# Shaping an antibody Fv against XisI

How can one binder cover a surface that is partly greasy and partly charged? This site on the XisI protein of an Anaerolineae bacterium mixes hydrophobic side chains and glycines with acidic and basic groups, so contact must be weighed against the cost of burying polar atoms.

Target: MNDTPQLIHIVQYEVDDYAKGTTFGGITYPISDAERQTYSVIIVPDVPRKYKAGVVVVARVLNDKVIIDEDITDRPLWEELVRAGIPREQIILAYAGEKAPEPPES

Starting Fv: VH: QVQLQQSGPGLVKPSGTLSLTCAVSGALIDFSYLWSWVRQSPGRGLEWIGGIRPFLGAKYSPSLKSRVTMSVDQPKNQFSLHLTSVTAADTAVYYCARVKGYDYYWGQGTLVTVSS VL: DIQLTQSPSSLSVSVGDRVTITCRASQAIYSLLAWYQQKPGKAPKLLLYAISNLQSGVPSRFSGSGSGTDFTLTISSLQPEDFATYYCQHYEVPRFFGGGTKVEIK

The two are predicted to dock like this:
Amino acid sequence: MNDTPQLIHIVQYEVDDYAKGTTFGGITYPISDAERQTYSVIIVPDVPRKYKAGVVVVARVLNDKVIIDEDITDRPLWEELVRAGIPREQIILAYAGEKAPEPPES
Amino acid sequence: QVQLQQSGPGLVKPSGTLSLTCAVSGALIDFSYLWSWVRQSPGRGLEWIGGIRPFLGAKYSPSLKSRVTMSVDQPKNQFSLHLTSVTAADTAVYYCARVKGYDYYWGQGTLVTVSS
Amino acid sequence: DIQLTQSPSSLSVSVGDRVTITCRASQAIYSLLAWYQQKPGKAPKLLLYAISNLQSGVPSRFSGSGSGTDFTLTISSLQPEDFATYYCQHYEVPRFFGGGTKVEIK
Repeated sequence: MNDTPQLIHIVQYEVDDYAKGTTFGGITYPISDAERQTYSVIIVPDVPRKYKAGVVVVARVLNDKVIIDEDITDRPLWEELVRAGIPREQIILAYAGEKAPEPPES
Repeated sequence: QVQLQQSGPGLVKPSGTLSLTCAVSGALIDFSYLWSWVRQSPGRGLEWIGGIRPFLGAKYSPSLKSRVTMSVDQPKNQFSLHLTSVTAADTAVYYCARVKGYDYYWGQGTLVTVSS
Repeated sequence: DIQLTQSPSSLSVSVGDRVTITCRASQAIYSLLAWYQQKPGKAPKLLLYAISNLQSGVPSRFSGSGSGTDFTLTISSLQPEDFATYYCQHYEVPRFFGGGTKVEIK
């Protein structure tokens, strides 16, 4: 079981790995809100806009769990997190229909 | 309302190429969905062939990947399947689908028969 | 590659019967399992996702259970409209379907 600072470090590190510069036809950017422990990668198409900018992966750390809200990749983030030492039972695949806790109201 | 309309020949000769097109109306083909092809035969049931996301490329079933390609025609808002070197074992009903996780939105299905 | 083995391959049953269909994965797939119903000449229809989550509009007589590699679809009291073929699916990339279970009138 990882403590919360280690969990946050692993999640941020693994999410940022998905922002590896240019894909064919677009650029990836890491976008994070460290205050809310939310880490993401977006893609912005670089041609005349027929396709919207969009989310590649989104992960949150909440209540010592990692919630993956989106993953459109063929290299699942949850596998990378498990390889990095986060137990699968601490990972909630919200994008795949697993039930996630509600975030606290601000 | 999103609609997926399939087209393509229903008869293909052995060793030829099976080619199908799925025209999408009511939404643009975007990378948030996996734009997929699935086939069904009496002997093998349902089989996911592969799927494509614009910009992110295609992924294929390991058993078919050497013979399959998929593409997106952005101006026509269509995506296509090409399966080469077909045999009688490729006779099946072919479906296109818009897929997000477990959620499939299916085309009407096309019976393709591989026969001389 | 993941293999999904469904049992039984077919069932002869009567209206009102309790029906149990199993799906066994060759390796752990955790919660990434869905169940579909298919009637002749029609595309598959989603019943359950993430093992046990009932899709909107699906009757409550359908339920799912299991974990790891062993999963079960249960129909608590079979209705005439439930005669169909049922498929499990692991919904990651690459995707794999079970071989199907045909539920027939006795």

All structures and binding outcomes here are computed, not measured, and may be mistaken. Numbering runs sequentially along each chain. Binder residues are marked VH or VL, and each round modifies the parent, the best design so far.

## Round 1

Problem: VL Tyr49, in the framework, rests on target Gly97. VL Glu92, in CDR-L3, touches target Pro76 and hydrogen-bonds to Trp78, near Glu79. Is the binder improved by VL Tyr49Leu + Glu92Asp?

Solution: It appears not; predicted binding worsens. Both shorter side chains keep a contact, but Asp92 loses target Pro76. Reduced packing may be responsible.

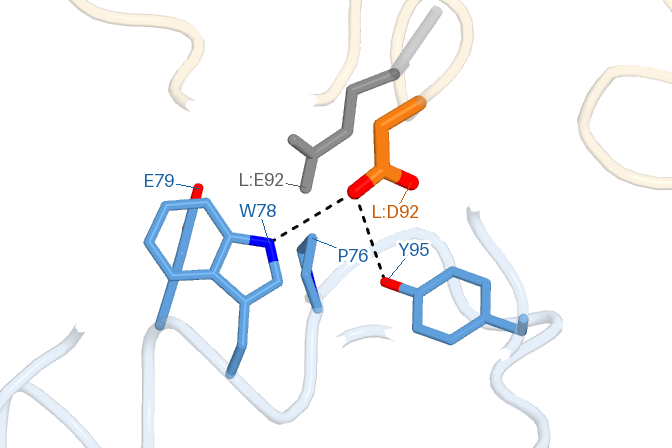
VL Glu92Asp beside target Pro76, Trp78 and Glu79, with the old side chain gray, the new orange and the target blue. Here and below, any dashes link polar atoms that lie close in one sampled model; the description keeps to bonds found in a majority of the models.

## Round 2

Problem: VH Phe31, in CDR-H1, covers target Ile43, Gly54 and Ile72. VL Tyr91, in CDR-L3, hydrogen-bonds to the target's Ala96 backbone. Is the VH Phe31Ile + VL Tyr91Phe variant a stronger binder?

Solution: No, it is predicted to bind about as well. Ile31 loses target Ile43 but remains hydrophobic. Phe91 adds packing on target Tyr95, while VH Tyr102 takes over the backbone bond, perhaps compensating.

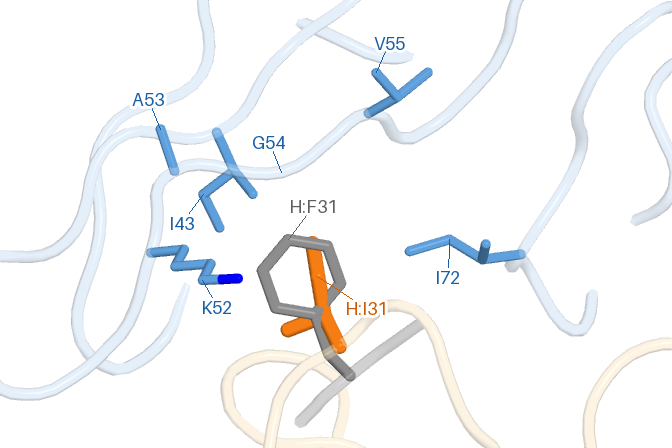
VH Phe31Ile with target Ile43, Gly54 and Ile72.

## Round 3

Problem: VH Pro54, in CDR-H2, meets target Tyr51, and VH Tyr102, in CDR-H3, meets target Ala96. Is complex formation favoured or disfavoured by VH Pro54Leu + Tyr102Phe?

Solution: Neither, in the model. Both contacts survive, suggesting that nonpolar surface suffices. VH Leu28 also reaches target Lys50 and Tyr51, without evident benefit.

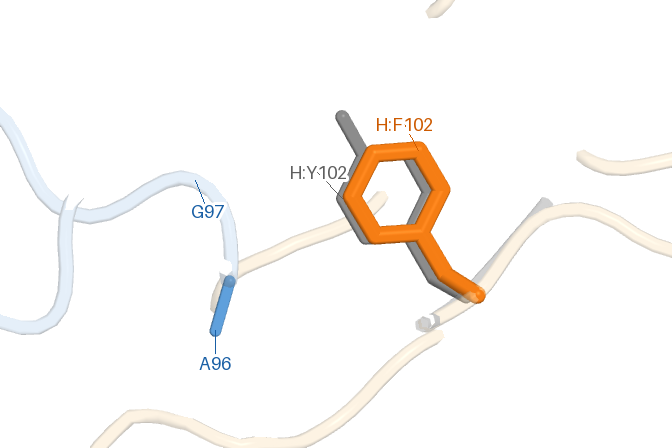
VH Tyr102Phe with target Ala96 and Gly97.

## Round 4

Problem: VL Tyr30, in CDR-L1, lies against target Trp78 and Arg88, and VL Tyr49 against target Gly97. What's the likely effect of VL Tyr30Arg + Tyr49Thr?

Solution: A large predicted loss in binding. Arg30 gives up target Trp78 and brings positive charge beside Arg88, while Thr49 only grazes the target. Repulsion and lost packing probably outweigh a new hydrogen bond from VL Ser31 to target Arg88.

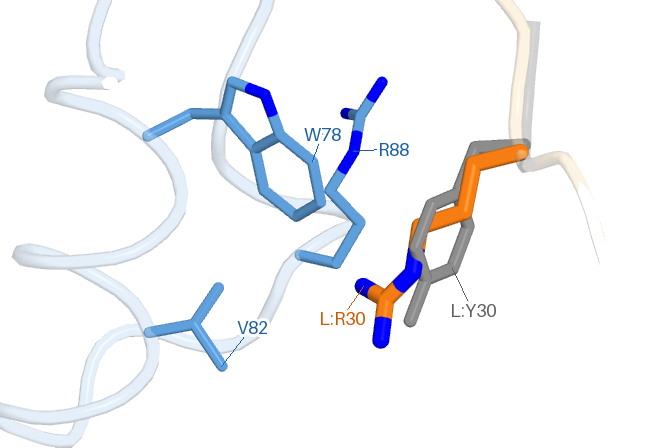
VL Tyr30Arg with target Trp78, Val82 and Arg88.

## Round 5

Problem: VH Pro54 touches target Tyr51, while VH Gly101, in CDR-H3, makes no lasting contact. How would VH Pro54Met + Gly101Tyr change engagement?

Solution: It strengthens predicted engagement, and the variant becomes the parent. Met54 keeps target Tyr51. Tyr101 packs against target Glu70, Asp71 and Tyr95, hydrogen-bonding to Glu70 and the Asp71 backbone. Filling this space with a ring and a hydroxyl is the likelier source of the gain.

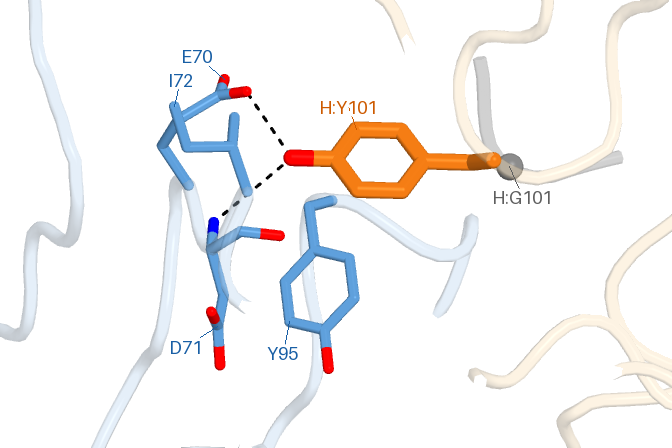
VH Gly101Tyr with target Glu70, Asp71 and Tyr95.

## Round 6

Problem: In CDR-H2, VH Met54 touches target Tyr51 and VH Leu56 touches target Ile72. VH Lys100, in CDR-H3, forms a salt bridge with target Glu70. What outcome is expected from VH Met54Pro + Leu56Phe + Lys100Tyr?

Solution: Binding is predicted to improve, and all three are carried forward. Pro54 retains target Tyr51, Phe56 spans target Thr23, Val56 and Ile72, and Tyr100 packs on and hydrogen-bonds to target Glu70. Broader hydrophobic coverage plausibly helps, and the salt bridge seems replaceable.

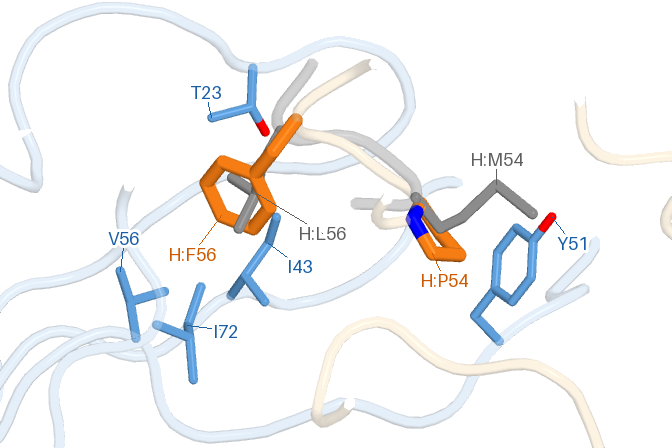
VH Leu56Phe + Met54Pro with target Thr23, Tyr51, Val56 and Ile72.

## Round 7

Problem: VH Phe56 covers target Thr23, Val56 and Ile72; VH Tyr101 engages target Glu70, Asp71 and Tyr95; VL Glu92 bonds to target Trp78, near Glu79. Is the binder improved by VH Phe56Leu + VH Tyr101Gly + VL Glu92Asn?

Solution: It appears not; computed binding weakens. Leu56 holds only target Ile72, and Gly101 loses contact. Asn92 removes a like charge and hydrogen-bonds to target Trp78 and Glu79, apparently too little to offset two missing rings.

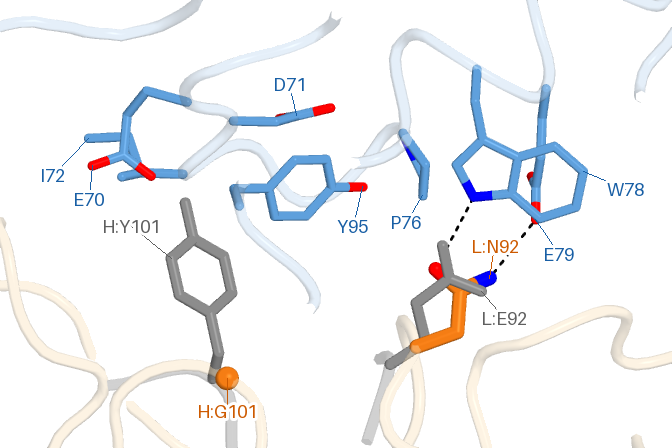
VL Glu92Asn + VH Tyr101Gly with target Glu70, Asp71, Trp78 and Glu79.

## Round 8

Problem: VH Ser32, in CDR-H1, brushes target Ile72, and VL Arg95, in CDR-L3, has no persistent contact. Is the VH Ser32Pro + VL Arg95Tyr variant a stronger binder?

Solution: Yes, it is predicted to be stronger, and it becomes the parent. Neither new residue makes substantial contact, but VH Asp30 now packs on target Tyr51 and Lys52 and bonds to the Lys52 backbone. Proline may set the loop's shape, though the contacts cannot apportion credit.

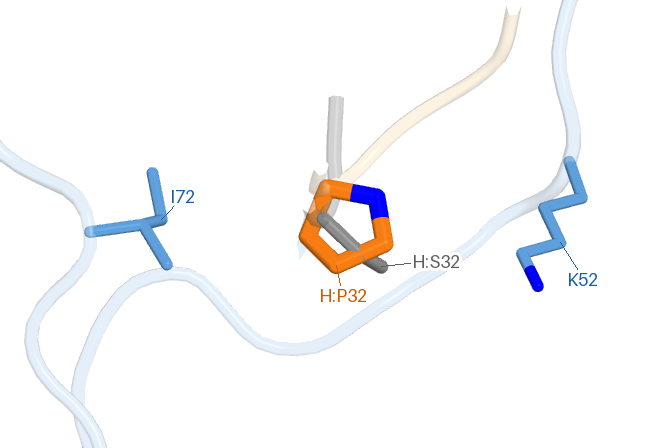
VH Ser32Pro with target Lys52 and Ile72.

## Round 9

Problem: VH Pro54 meets target Tyr51, and VH Phe56 now covers target Thr23, Ile43, Val56 and Ile72. Is complex formation favoured or disfavoured by VH Pro54Leu + Phe56Gly?

Solution: Disfavoured, by prediction. Leu54 keeps its partner, but Gly56 loses contact, and VH Phe55 loses its backbone bond to target Phe24. Since Leu54 was tolerated in round 3, the missing ring is the likelier cause.

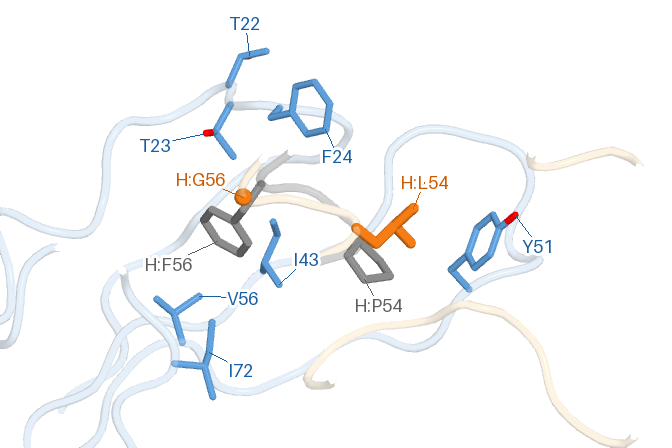
VH Phe56Gly + Pro54Leu with target Thr23, Ile43, Tyr51, Val56 and Ile72.

## Round 10

Problem: VH Tyr101 engages target Glu70, Asp71 and Tyr95, while VL Leu32, in CDR-L1, touches target Leu93. What's the likely effect of VH Tyr101Asn + VL Leu32Tyr?

Solution: Likely a loss in binding, the model says. Asn101 makes only a bond to the target's Tyr95 backbone. Tyr32 spreads over target Trp78, Leu93, Tyr95 and Ala96, yet this seems not to replace the grip of VH Tyr101.

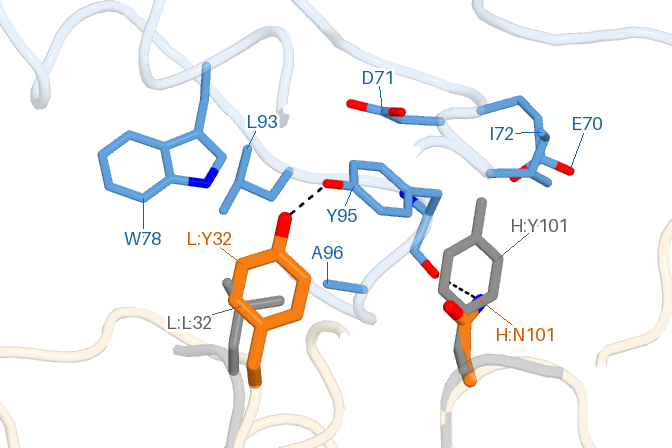
VL Leu32Tyr + VH Tyr101Asn with target Glu70, Asp71, Leu93 and Tyr95.

## Round 11

Problem: VH Pro54 touches target Tyr51, VH Phe56 covers the patch around target Val56, and VH Tyr100 bonds to target Glu70. How would VH Pro54Phe + Phe56Gly + Tyr100Gln change engagement?

Solution: It greatly weakens modelled engagement. Phe54 keeps target Tyr51, but Gly56 vacates the patch and Gln100 scarcely reaches target Glu70. Losing two anchors together could explain the steep drop.

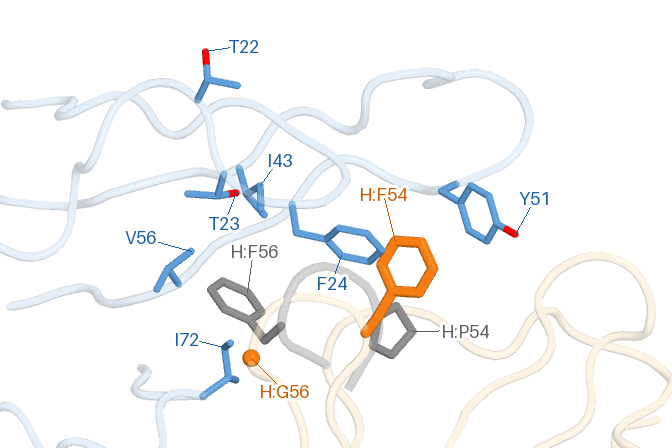
VH Phe56Gly + Pro54Phe with target Ile43, Tyr51, Val56 and Ile72.

## Round 12

Problem: VL Leu32 rests on target Leu93, and VL Glu92 contacts target Pro76 and Trp78. What outcome is expected from VL Leu32Val + Glu92Phe?

Solution: Predicted binding is comparable to the parent's. Val32 nearly loses contact. Phe92 gives up the hydrogen bond but lies along target Asp71, Thr73 through Pro76, and Tyr95. Gains and losses may cancel.

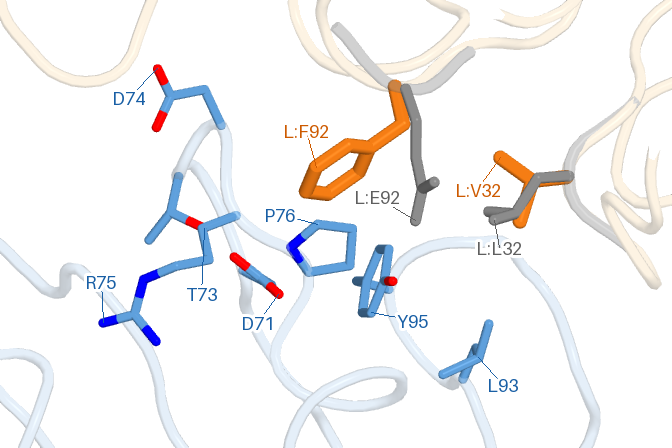
VL Glu92Phe + Leu32Val with target Asp74, Pro76, Leu93 and Tyr95.

## Round 13

Problem: VH Phe56 still covers the target's Val56 patch, VH Tyr101 holds target Glu70 and Asp71, and VL Glu92 bonds to target Trp78. Is the current parent improved by VH Phe56Leu + VH Tyr101Gly + VL Glu92Asn?

Solution: It appears not; predicted binding worsens, as in round 7. The same ring contacts disappear, and this time Asn92 merely skims target Pro76, so its earlier hydrogen bonds look unreliable.

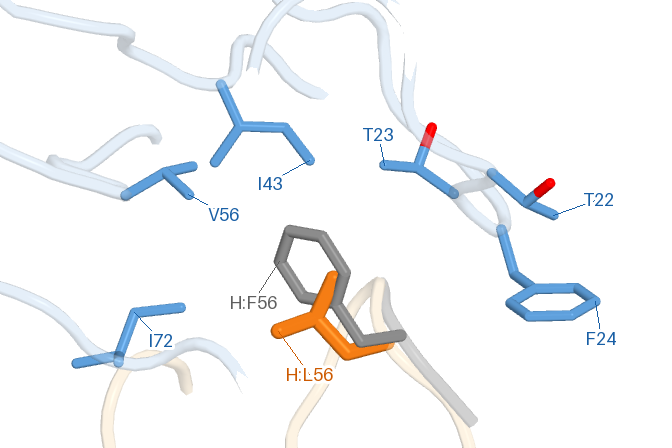
VH Phe56Leu with target Thr23, Ile43, Val56 and Ile72.

## Round 14

Problem: VH Phe31 now covers target Ile43, Gly54, Val55, Val56 and Ile72, and VL Glu92 contacts target Pro76 and Trp78. Is the VH Phe31Arg + VL Glu92Phe variant a stronger binder?

Solution: No, it is predicted to be far weaker. Arg31 leaves the hydrophobic patch and sits beside positively charged target Lys52. Phe92 touches only target Pro76. Its tolerance in round 12 points toward Arg31 as the main cause.

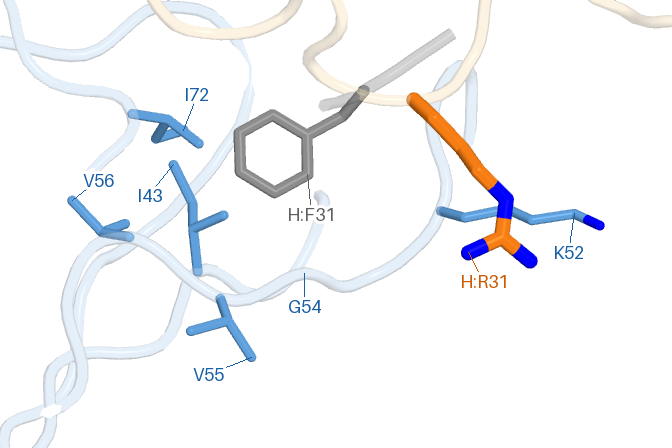
VH Phe31Arg with target Ile43, Lys52, Val56 and Ile72.

## Round 15

Problem: VH Phe31 occupies the patch around target Ile43, VH Tyr101 holds target Glu70 and Asp71, and VL Leu32 touches target Leu93. Is complex formation favoured or disfavoured by VH Phe31Tyr + VH Tyr101Asp + VL Leu32Thr?

Solution: Strongly disfavoured in the model. Tyr31 bonds to the target backbone from Lys52 to Gly54 but leaves Ile43, Val55 and Val56. Asp101 and Thr32 hardly make contact. Lost packing, and an acid placed near an acidic surface, may all contribute.

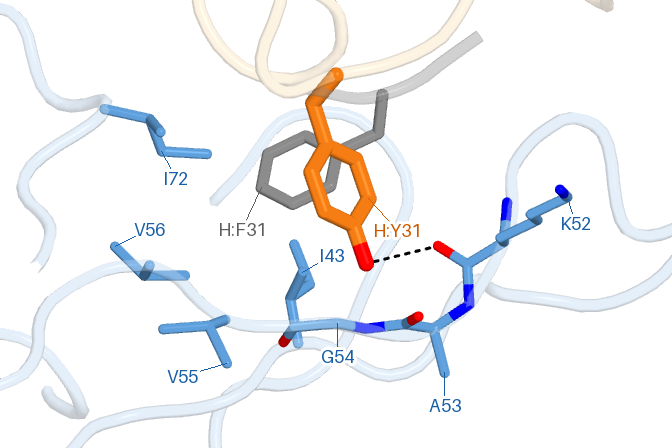
VH Phe31Tyr with target Ile43, Lys52, Ala53 and Gly54.

## What the predictions favour

The best design comes from round 8 and is predicted to bind far better than the start, with a confidently modelled interface. It carries VH Ser32Pro + Leu56Phe + Lys100Tyr + Gly101Tyr and VL Arg95Tyr.

Final Fv: VH: QVQLQQSGPGLVKPSGTLSLTCAVSGALIDFPYLWSWVRQSPGRGLEWIGGIRPFFGAKYSPSLKSRVTMSVDQPKNQFSLHLTSVTAADTAVYYCARVYYYDYYWGQGTLVTVSS VL: DIQLTQSPSSLSVSVGDRVTITCRASQAIYSLLAWYQQKPGKAPKLLLYAISNLQSGVPSRFSGSGSGTDFTLTISSLQPEDFATYYCQHYEVPYFFGGGTKVEIK

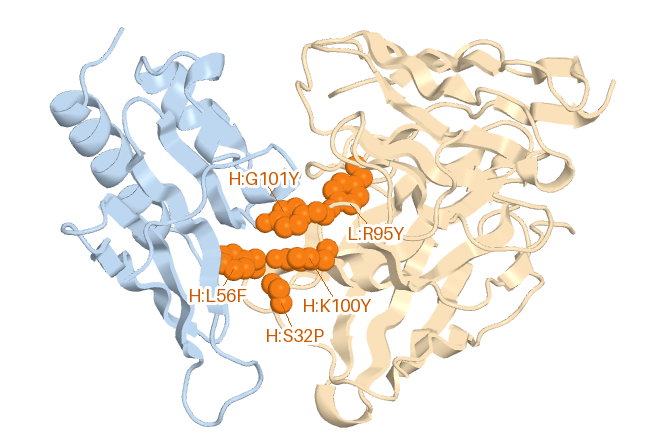
The final complex, with the target pale blue, the binder pale orange and side chains that differ from the start as orange spheres.

The predictions favour hydrophobic side chains at VH 31, 55 and 56, here all phenylalanine, over the target surface around Ile43, Val56 and Ile72. They favour tyrosines at VH 100 and 101, offering both packing and hydrogen bonds to target Glu70, and VL Tyr30 against target Trp78 and Arg88. VH Pro32 and VL Tyr95 are supported only as a pair, while VH 54 accepts several nonpolar residues.

The models discourage shrinking VH 56 or 101, shrinking VL Tyr49, and placing positive charge beside target Lys52 or Arg88. Because every round combines substitutions, these individual preferences remain inferences.